A tryptophan on one of the target's helices sits amid a site where aromatic side chains meet hydrophobic strands and charged loops. The target is an archaeal acetyltransferase, and its partner is an 81-residue helical minibinder. Every complex described here is a computer model, and every binding outcome is a prediction rather than a measurement.

Target sequence: MPIFEFEGRVPKLSESCYIFENATIIGRVTIGENVWVGPGAVIRGDYGEIIIGNGTAVEDNCVIHARPGERTIIGENVTLGHSCVIHTAQISDYAVIGMKSVVTDFTKVGKWAVVAEGSVVKKGQTVNEDTIVGGVPAKEITRVNDDFKSQWTDYKKNYQSFCVRYKNNLKEKK

Starting binder: GSRRLTPEEAAIALRFAVSMFGDHAPEGLSEEERKQKLRRFIRSMFPDFKNVELFDELFDNAWSDGNFDVELFAEQFAAAQ

This is the structural model for those sequences.
């Protein structure tokens, strides 16, 4: 598992998280309980700090970094979709970041906000809670209701269950 | 307040819904179960569209042989707002 200290900065990983063997974790990174980190993800806290809350899914090939002296703060039960890029951003609990989206410097993504696939949340942008934004640059399209949240809570639990299921049931074929 | 969506804006949200549903929905669903779960999911993303019966008609019109036609639905939804 490629987990690296850099200049005295050591990742702090909860024992209940699952990190794929080809994911790369560097430096000042804190990962909470029940976080699933998929294949090829890169979480790099060399100059900045990365904080990932409990139950968050970091899907395949995500890239998470922060500017020097700054932080990327990802809340609890967030979905970071395949190949998204998160850079010096604050992402609140339950947000859903669509695949291949870019959430860049000094942005704030609200609770249960949704960034549609392929979108760019531009520098300094605030995405309001309970909204769906999309496009380049991302703009508000619609809002979500409690039924959406109920369905997505179940989907988030499925990824959280992978922490145990992958640990116990993944076998390399020689 | 809410505003009318263009077909393009609706399609962005709908493609997200189809992609995320395909990636995160339970395994082993029958075609009818998948259809009904996707319909519920998409409807939950447009809470300001109050005419549920019309929404369901538009959804059914866009559903064919296990496939959901995003462009057709987006055009009809935008027109019906």
């Amino acid at each position: 598992m490629p987990i690296f200290e850099f200049e005295g900065r050591v990742p702090k990983l909860s024992e209940s998280c699952y990190i794929f063997e080809n994911a790369t974790i560097i430096g000042r990174v804190t990962i909470g309980e029940n976080v699933w980190v998929g294949p090829g993800a890169v979480i790099r806290g060399d100059y900045g700090e990365i904080i990932i809350g409990n139950g968050t899914a970091v899907e395949d090939n995500c890239v998470i970094h922060a500017r020097p002296g700054e932080r990327t703060i990802i809340g609890e039960n967030v979905t970071l979709g395949h190949s998204c890029v998160i850079h010096t951003a604050q992402i609140s609990d339950y947000a859903v970041i669509g695949m291949k989206s870019v959430v860049t410097d000094f942005t704030k993504v609200g609770k249960w906000a949704v960034v549609a696939e392929g979108s760019v949340v531009k520098k300094g942008q605030t995405v309001n809670e309970d909204t769906i934004v999309g496009g380049v640059p991302a703009k508000e399209i619609t809002r979500v209701n409690d039924d959406f949240k109920s369905q997505w809570t179940d989907y988030k639990k499925n990824y959280q269950s992978f922490c145990v299921r992958y640990k116990n049931n993944l076998k390399e074929k020689k | 307040g809410s505003r009318r969506l263009t077909p393009e804006e609706a399609a962005i949200a709908l493609r997200f819904a189809v992609s995320m549903f395909g990636d995160h929905a339970p395994e082993g669903l029958s075609e009818e179960e998948r259809k009904q779960k996707l319909r519920r999911f998409i409807r939950s993303m447009f809470p300001d569209f109050k005419n549920v019966e019309l929404f369901d008609e538009l959804f059914d019109n866009a559903w064919s042989d296990g496939n959901f036609d995003v462009e057709l639905f987006a055009e009809q939804f935008a027109a019906a707002q």

Each mutant carries one or more swaps in the binder. It is made from the best design so far and compared with it, beginning with the starting sequence.

Problem: Phe16, in the binder's first helix, rests against target Val96, Val114 and Ala116. What does Phe16Tyr do?

Solution: The result is a predicted loss, so Phe16 stays. Tyrosine keeps target Val114 and Ala116 but trades Val96 for Gly98 and Glu117, and binder Asp23 loses its hydrogen bond to target His82. The added hydroxyl probably suits this nonpolar patch poorly and displaces the ring.

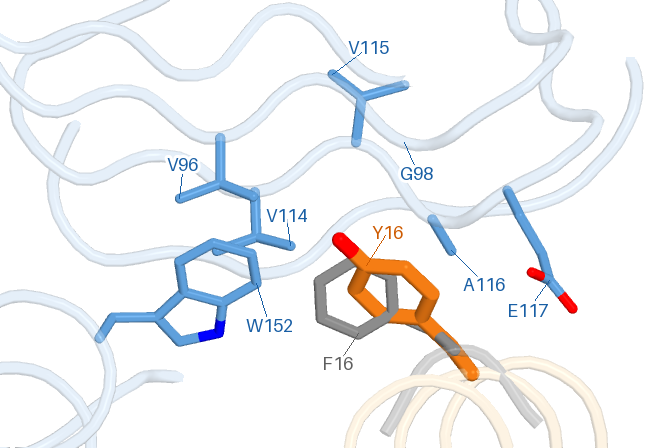
Phe16Tyr near target Val96, Val114, Ala116 and Glu117, with the old side chain gray, the new one orange and target residues blue. The close-ups each come from a single predicted structure, whose polar contacts are dashed; the description keeps to bonds found in a majority of the models.

Problem: Phe21, also in the first helix, only grazes target Tyr155. How does Phe21Tyr fare?

Solution: It gives a predicted loss and is dropped. The binder shifts on the target, leaving the tyrosine brushing target Asp147 and Gln151. Binder Ser44 gains a hydrogen bond to target Asn145, but those from binder Ser19 and Asp23 to target Glu117 and His82 disappear. Accommodating the hydroxyl may disturb how the whole helix sits.

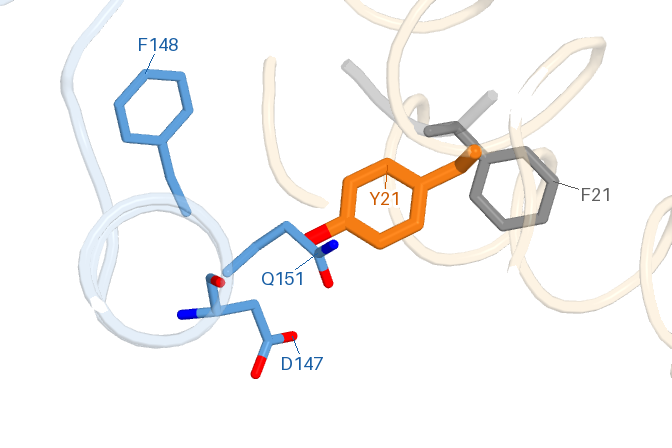
Phe21Tyr near target Asp147, Phe148 and Gln151, with the old binder laid onto the new pose.

Problem: Ser19, in the first helix, forms a hydrogen bond with target Glu117. What follows from Ser19Lys?

Solution: A loss is predicted, and serine is retained. Lysine could in principle pair with the glutamate, but it lies against target Met99 instead and the hydrogen bond is gone. Binder Arg40 and Ser44 also lose some packing. A short donor seems to fit this spacing better than a long, flexible one.

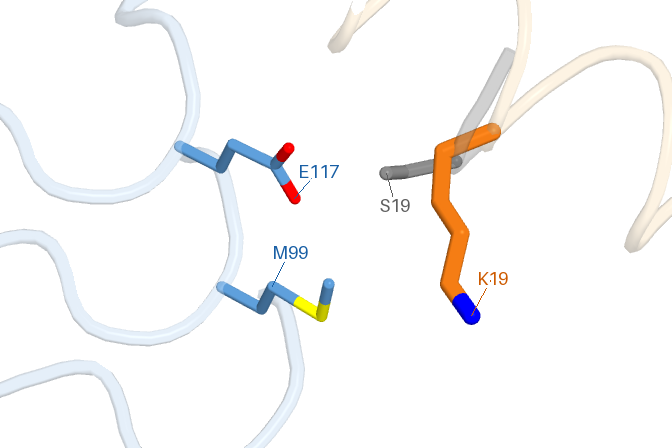
Ser19Lys with target Met99 and Glu117.

Problem: Arg15, in the first helix, skims target Glu117. Arg40, in the second, lies against target Asp147 and Gln151 and forms a salt bridge with the aspartate. What about Arg15Lys + Arg40His?

Solution: Predicted binding is essentially unchanged, and neither swap is adopted. Lys15 remains marginal, while His40 hydrogen-bonds to target Asp147 and still touches Gln151. Binder His24 and Ser44 add hydrogen bonds to target Asn158 and Gln151, respectively. These polar contacts may compensate for the missing salt bridge.

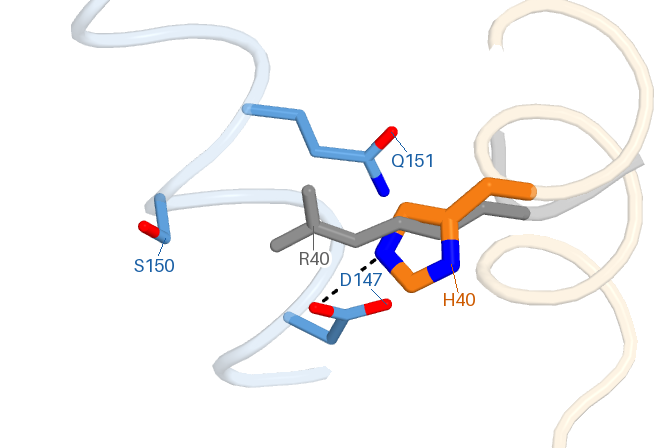
Arg40His beside target Asp147, Ser150 and Gln151.

Problem: Asn67 lies in a binder loop and makes no lasting contact with the target. What is the effect of Asn67Glu?

Solution: This is a large predicted gain, and the mutant becomes the best design so far. Glu67 also stays clear of the target, and the one new contact is between binder Phe41 and target Tyr155. The contacts do not explain so large a change, though an indirect effect on the binder's fold or charge is possible.

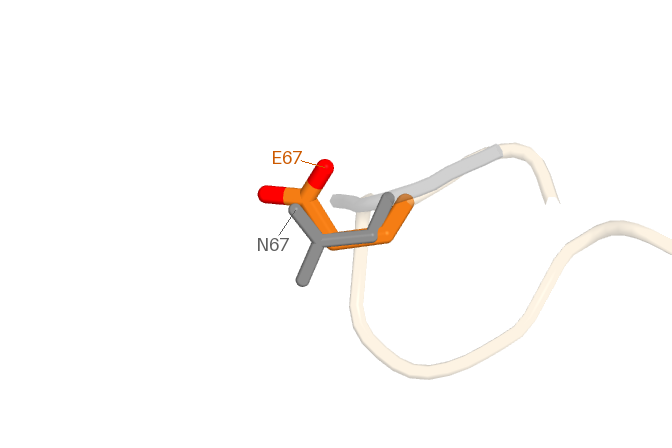
Asn67Glu, with no target residue near enough to draw.

Problem: Ala13, in the first helix, now makes only light contact with target Ile141. Lys37, in the second, grazes target Gln151. How does Ala13Leu + Lys37Ala compare?

Solution: The pair brings a predicted gain, and both swaps join Glu67 in the best design so far. Leu13 reaches target Ile132, Ile141 and Thr142, while Ala37 only brushes Gln151 and Tyr155. Binder Glu9, Phe21 and Asp23 gain packing, Leu5 and Arg40 lose some, and Met45 gives up a backbone hydrogen bond to target Thr142. Leucine plausibly fills hydrophobic space that alanine leaves open, but neither swap is tried alone, so the credit cannot be assigned.

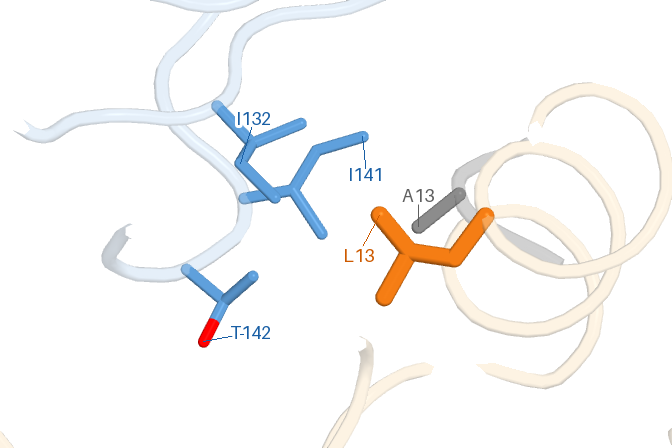
Ala13Leu with target Ile132, Ile141 and Thr142.

Problem: Leu5, in the binder's opening loop, is in faint contact with target Ile141. Ala25, in the loop after the first helix, makes a backbone hydrogen bond with target Asn158. What does Leu5Tyr + Ala25Leu do?

Solution: Together they produce a predicted loss and are discarded. Tyr5 settles against target Ile141 and Thr142 and hydrogen-bonds to the latter. Leu25, however, loses the backbone bond and only skims target Tyr155 and Asn158. Its bulk may push the loop out of place, although either swap could be responsible.

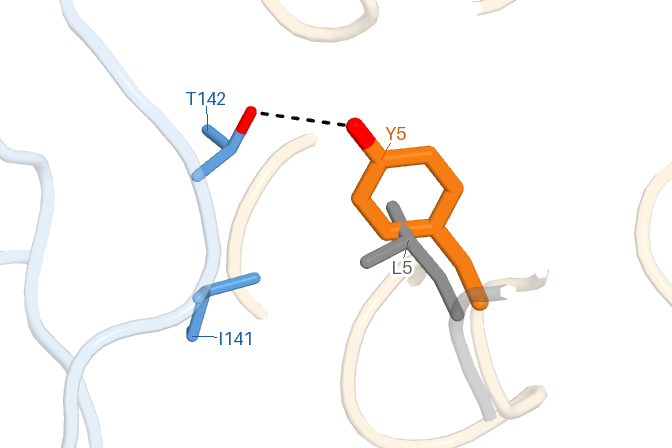
Leu5Tyr beside target Ile141 and Thr142.

Problem: Gly22, in the first helix, and Val52, in the third, have no persistent target partner. What comes of Gly22Ala + Val52Ala?

Solution: The prediction hardly moves, so the pair is set aside. Neither alanine engages the target. Alanine generally favors a helix more than glycine or valine does, but no benefit shows here.

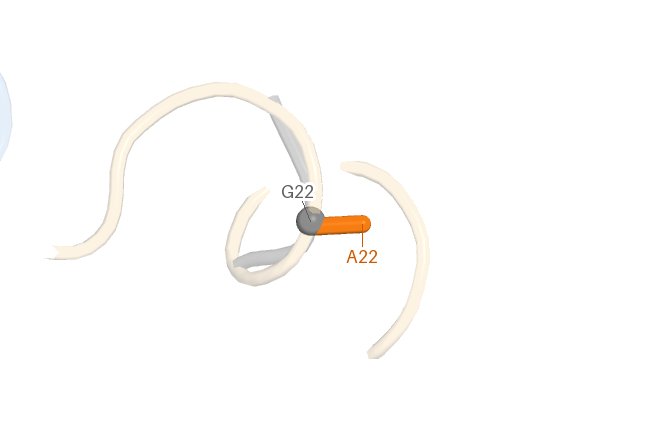
Gly22Ala, with no target residue within drawing range.

Problem: Binder Ala25 holds target Asn158 through a backbone hydrogen bond. What happens with Ala25Gly?

Solution: There is no real predicted change, and alanine stays. Glycine preserves the hydrogen bond, which suggests that the methyl group is dispensable. Both small residues allow a backbone contact that is missing in the leucine mutant.

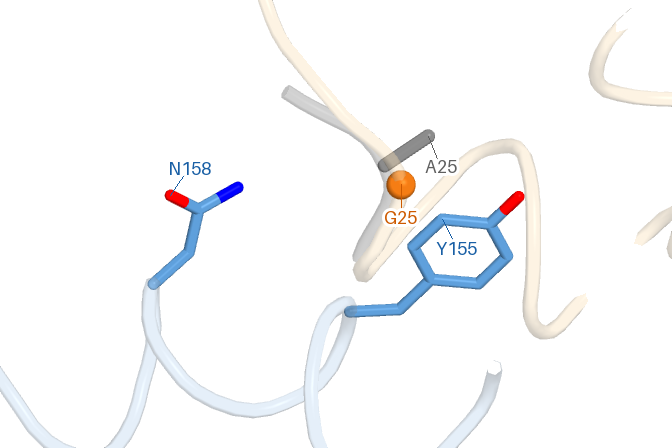
Ala25Gly near target Tyr155 and Asn158.

Problem: Ala10, in the first helix, is out of regular contact with the target. Met45, in the second, nestles against target Ile132 and Phe148. How does Ala10Val + Met45Leu fare?

Solution: The mutant is predicted to bind about as well and is not carried forward. Val10 finds no partner, and Leu45 keeps target Phe148 but loses Ile132, perhaps because it is shorter. New contacts may offset this: binder Phe16 meets target Phe148, and binder Ser44 forms a backbone hydrogen bond with target Asn145.

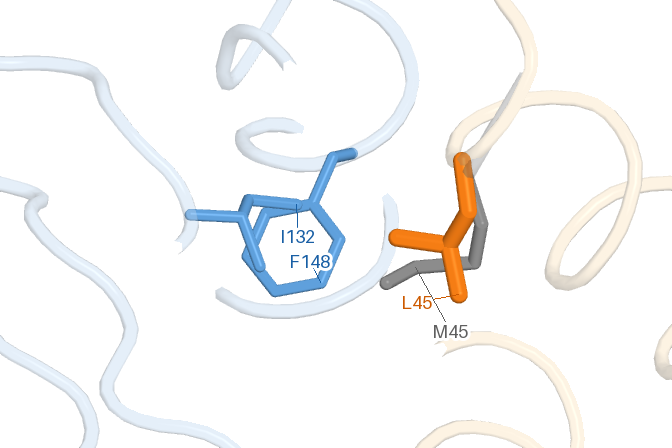
Met45Leu with target Ile132 and Phe148.

Problem: Ser64 and Asp65 occupy a binder loop and do not engage the target. What does Ser64Arg + Asp65Asn change?

Solution: Predicted binding stays level, and the original residues remain. The loop becomes more positive, but neither new side chain finds a target partner, which probably makes the change easy to tolerate.

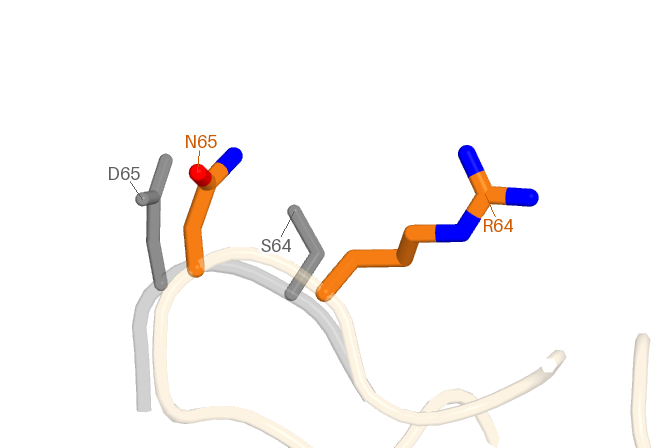
Ser64Arg + Asp65Asn, with no target residue close enough to show.

Problem: In the loop after the second helix, Pro47 leans on target Arg143 and Asn145, and Asp48 forms a salt bridge with that arginine. What is expected of Pro47Arg + Asp48Gln?

Solution: The models predict a loss, and both swaps are rejected. Arg47 merely grazes target Asn145, Gln48 merely grazes Thr142, and the salt bridge vanishes. Binder Met45 also leaves target Ile132. Removing an acid and adding a base beside the target's arginine is a likely cause, as is losing proline's rigidity, but this mutant cannot separate them.

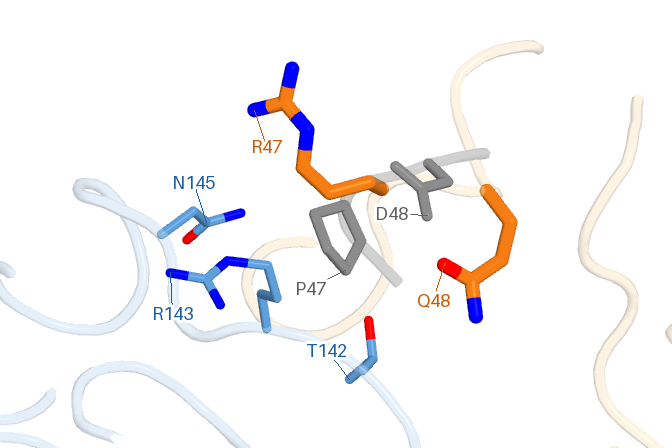
Pro47Arg + Asp48Gln near target Thr142, Arg143 and Asn145.

Problem: Gln76, in the fourth helix, has no stable contact with the target. What does Gln76Thr do?

Solution: It is neutral in the prediction and is not kept. Threonine likewise stays off the interface, and its lower preference for helices has no visible cost.

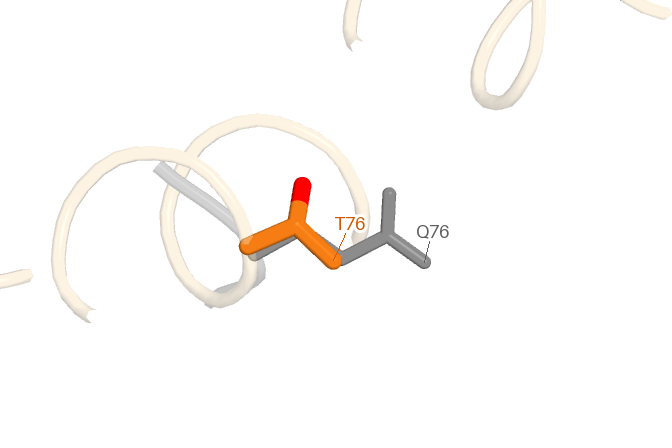
Gln76Thr, with no target residue near enough to appear.

Problem: Glu31, in the second helix, lacks a regular target partner, as does Gln76. How does Glu31Asp + Gln76Thr compare?

Solution: Neither gain nor loss is predicted, so the best design so far stands. Both new residues remain clear of the target. Since Gln76Thr alone is neutral, shortening the acid at position 31 appears to matter little.

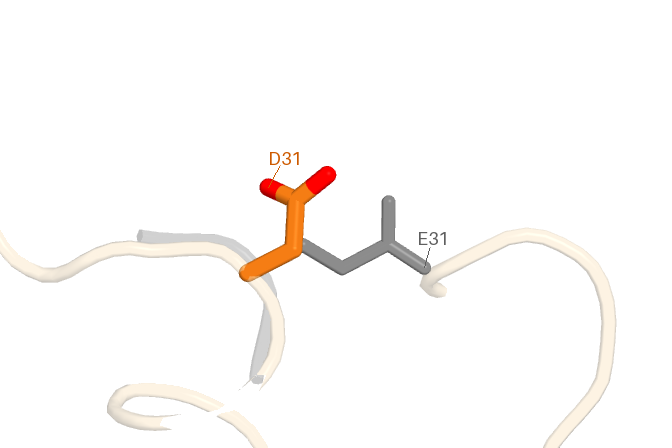
Glu31Asp from the pair with Gln76Thr, with no target residue in drawing range.

Problem: Neither Glu31 nor the loop residue Phe68 holds on to the target. What results from Glu31Asp + Phe68Leu?

Solution: The predicted outcome is a tie, and the pair is not adopted. Neither new residue engages the target. Elsewhere, binder Leu5 regains target Ile141, binder Phe16 trades target Val96 for Glu117, and binder Met20 picks up Val96. These small rearrangements apparently balance out.

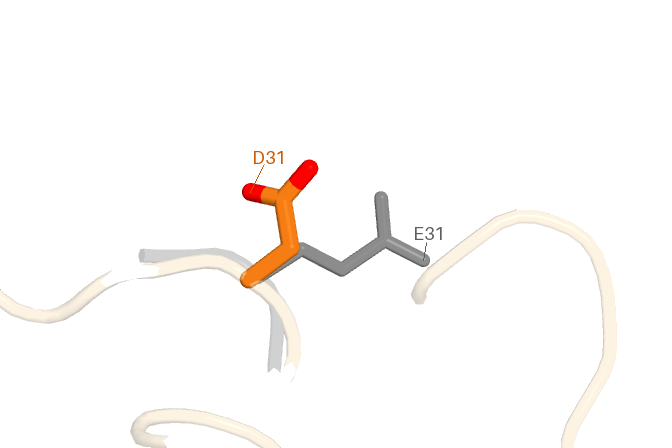
Glu31Asp from the pair with Phe68Leu, with no target residue close enough to draw.

The best design overall is Ala13Leu + Lys37Ala + Asn67Glu. It shows a large predicted gain over the start, and its interface is modelled with confidence.

Final binder: GSRRLTPEEAAILLRFAVSMFGDHAPEGLSEEERKQALRRFIRSMFPDFKNVELFDELFDNAWSDGEFDVELFAEQFAAAQ

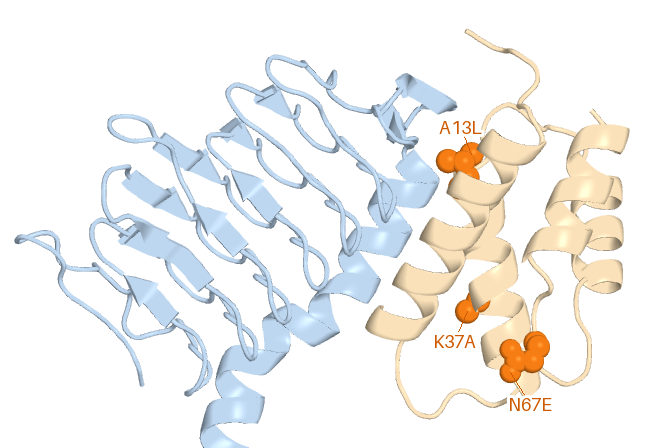
The whole final complex, with the target pale blue, the binder pale orange and side chains that differ from the start as orange spheres.

Against this target, the predictions favor a hydrophobic center formed by the binder's first two helices. Phe16 covers target Val96, Val114 and Ala116, while Leu13, gained together with Ala37, covers target Ile132, Ile141 and Thr142. Binder Met20, Phe21, His24, Phe41 and Met45 share the aromatic face made by target Phe148, Trp152, Tyr155 and Tyr159. Of these, Met20, His24 and Phe41 are never varied, and position 45 seems to accept leucine.

Around that center, the models favor well-placed polar partners: serine at binder position 19 for target Glu117, arginine or histidine at 40 for target Asp147, a small residue at 25 for the backbone bond with target Asn158, and Pro47 with Asp48 beside target Arg143. They also strongly favor glutamate over asparagine at binder position 67, for reasons the contacts leave unexplained. They argue against tyrosine at 16 or 21, lysine at 19, and the pairs Leu5Tyr + Ala25Leu and Pro47Arg + Asp48Gln.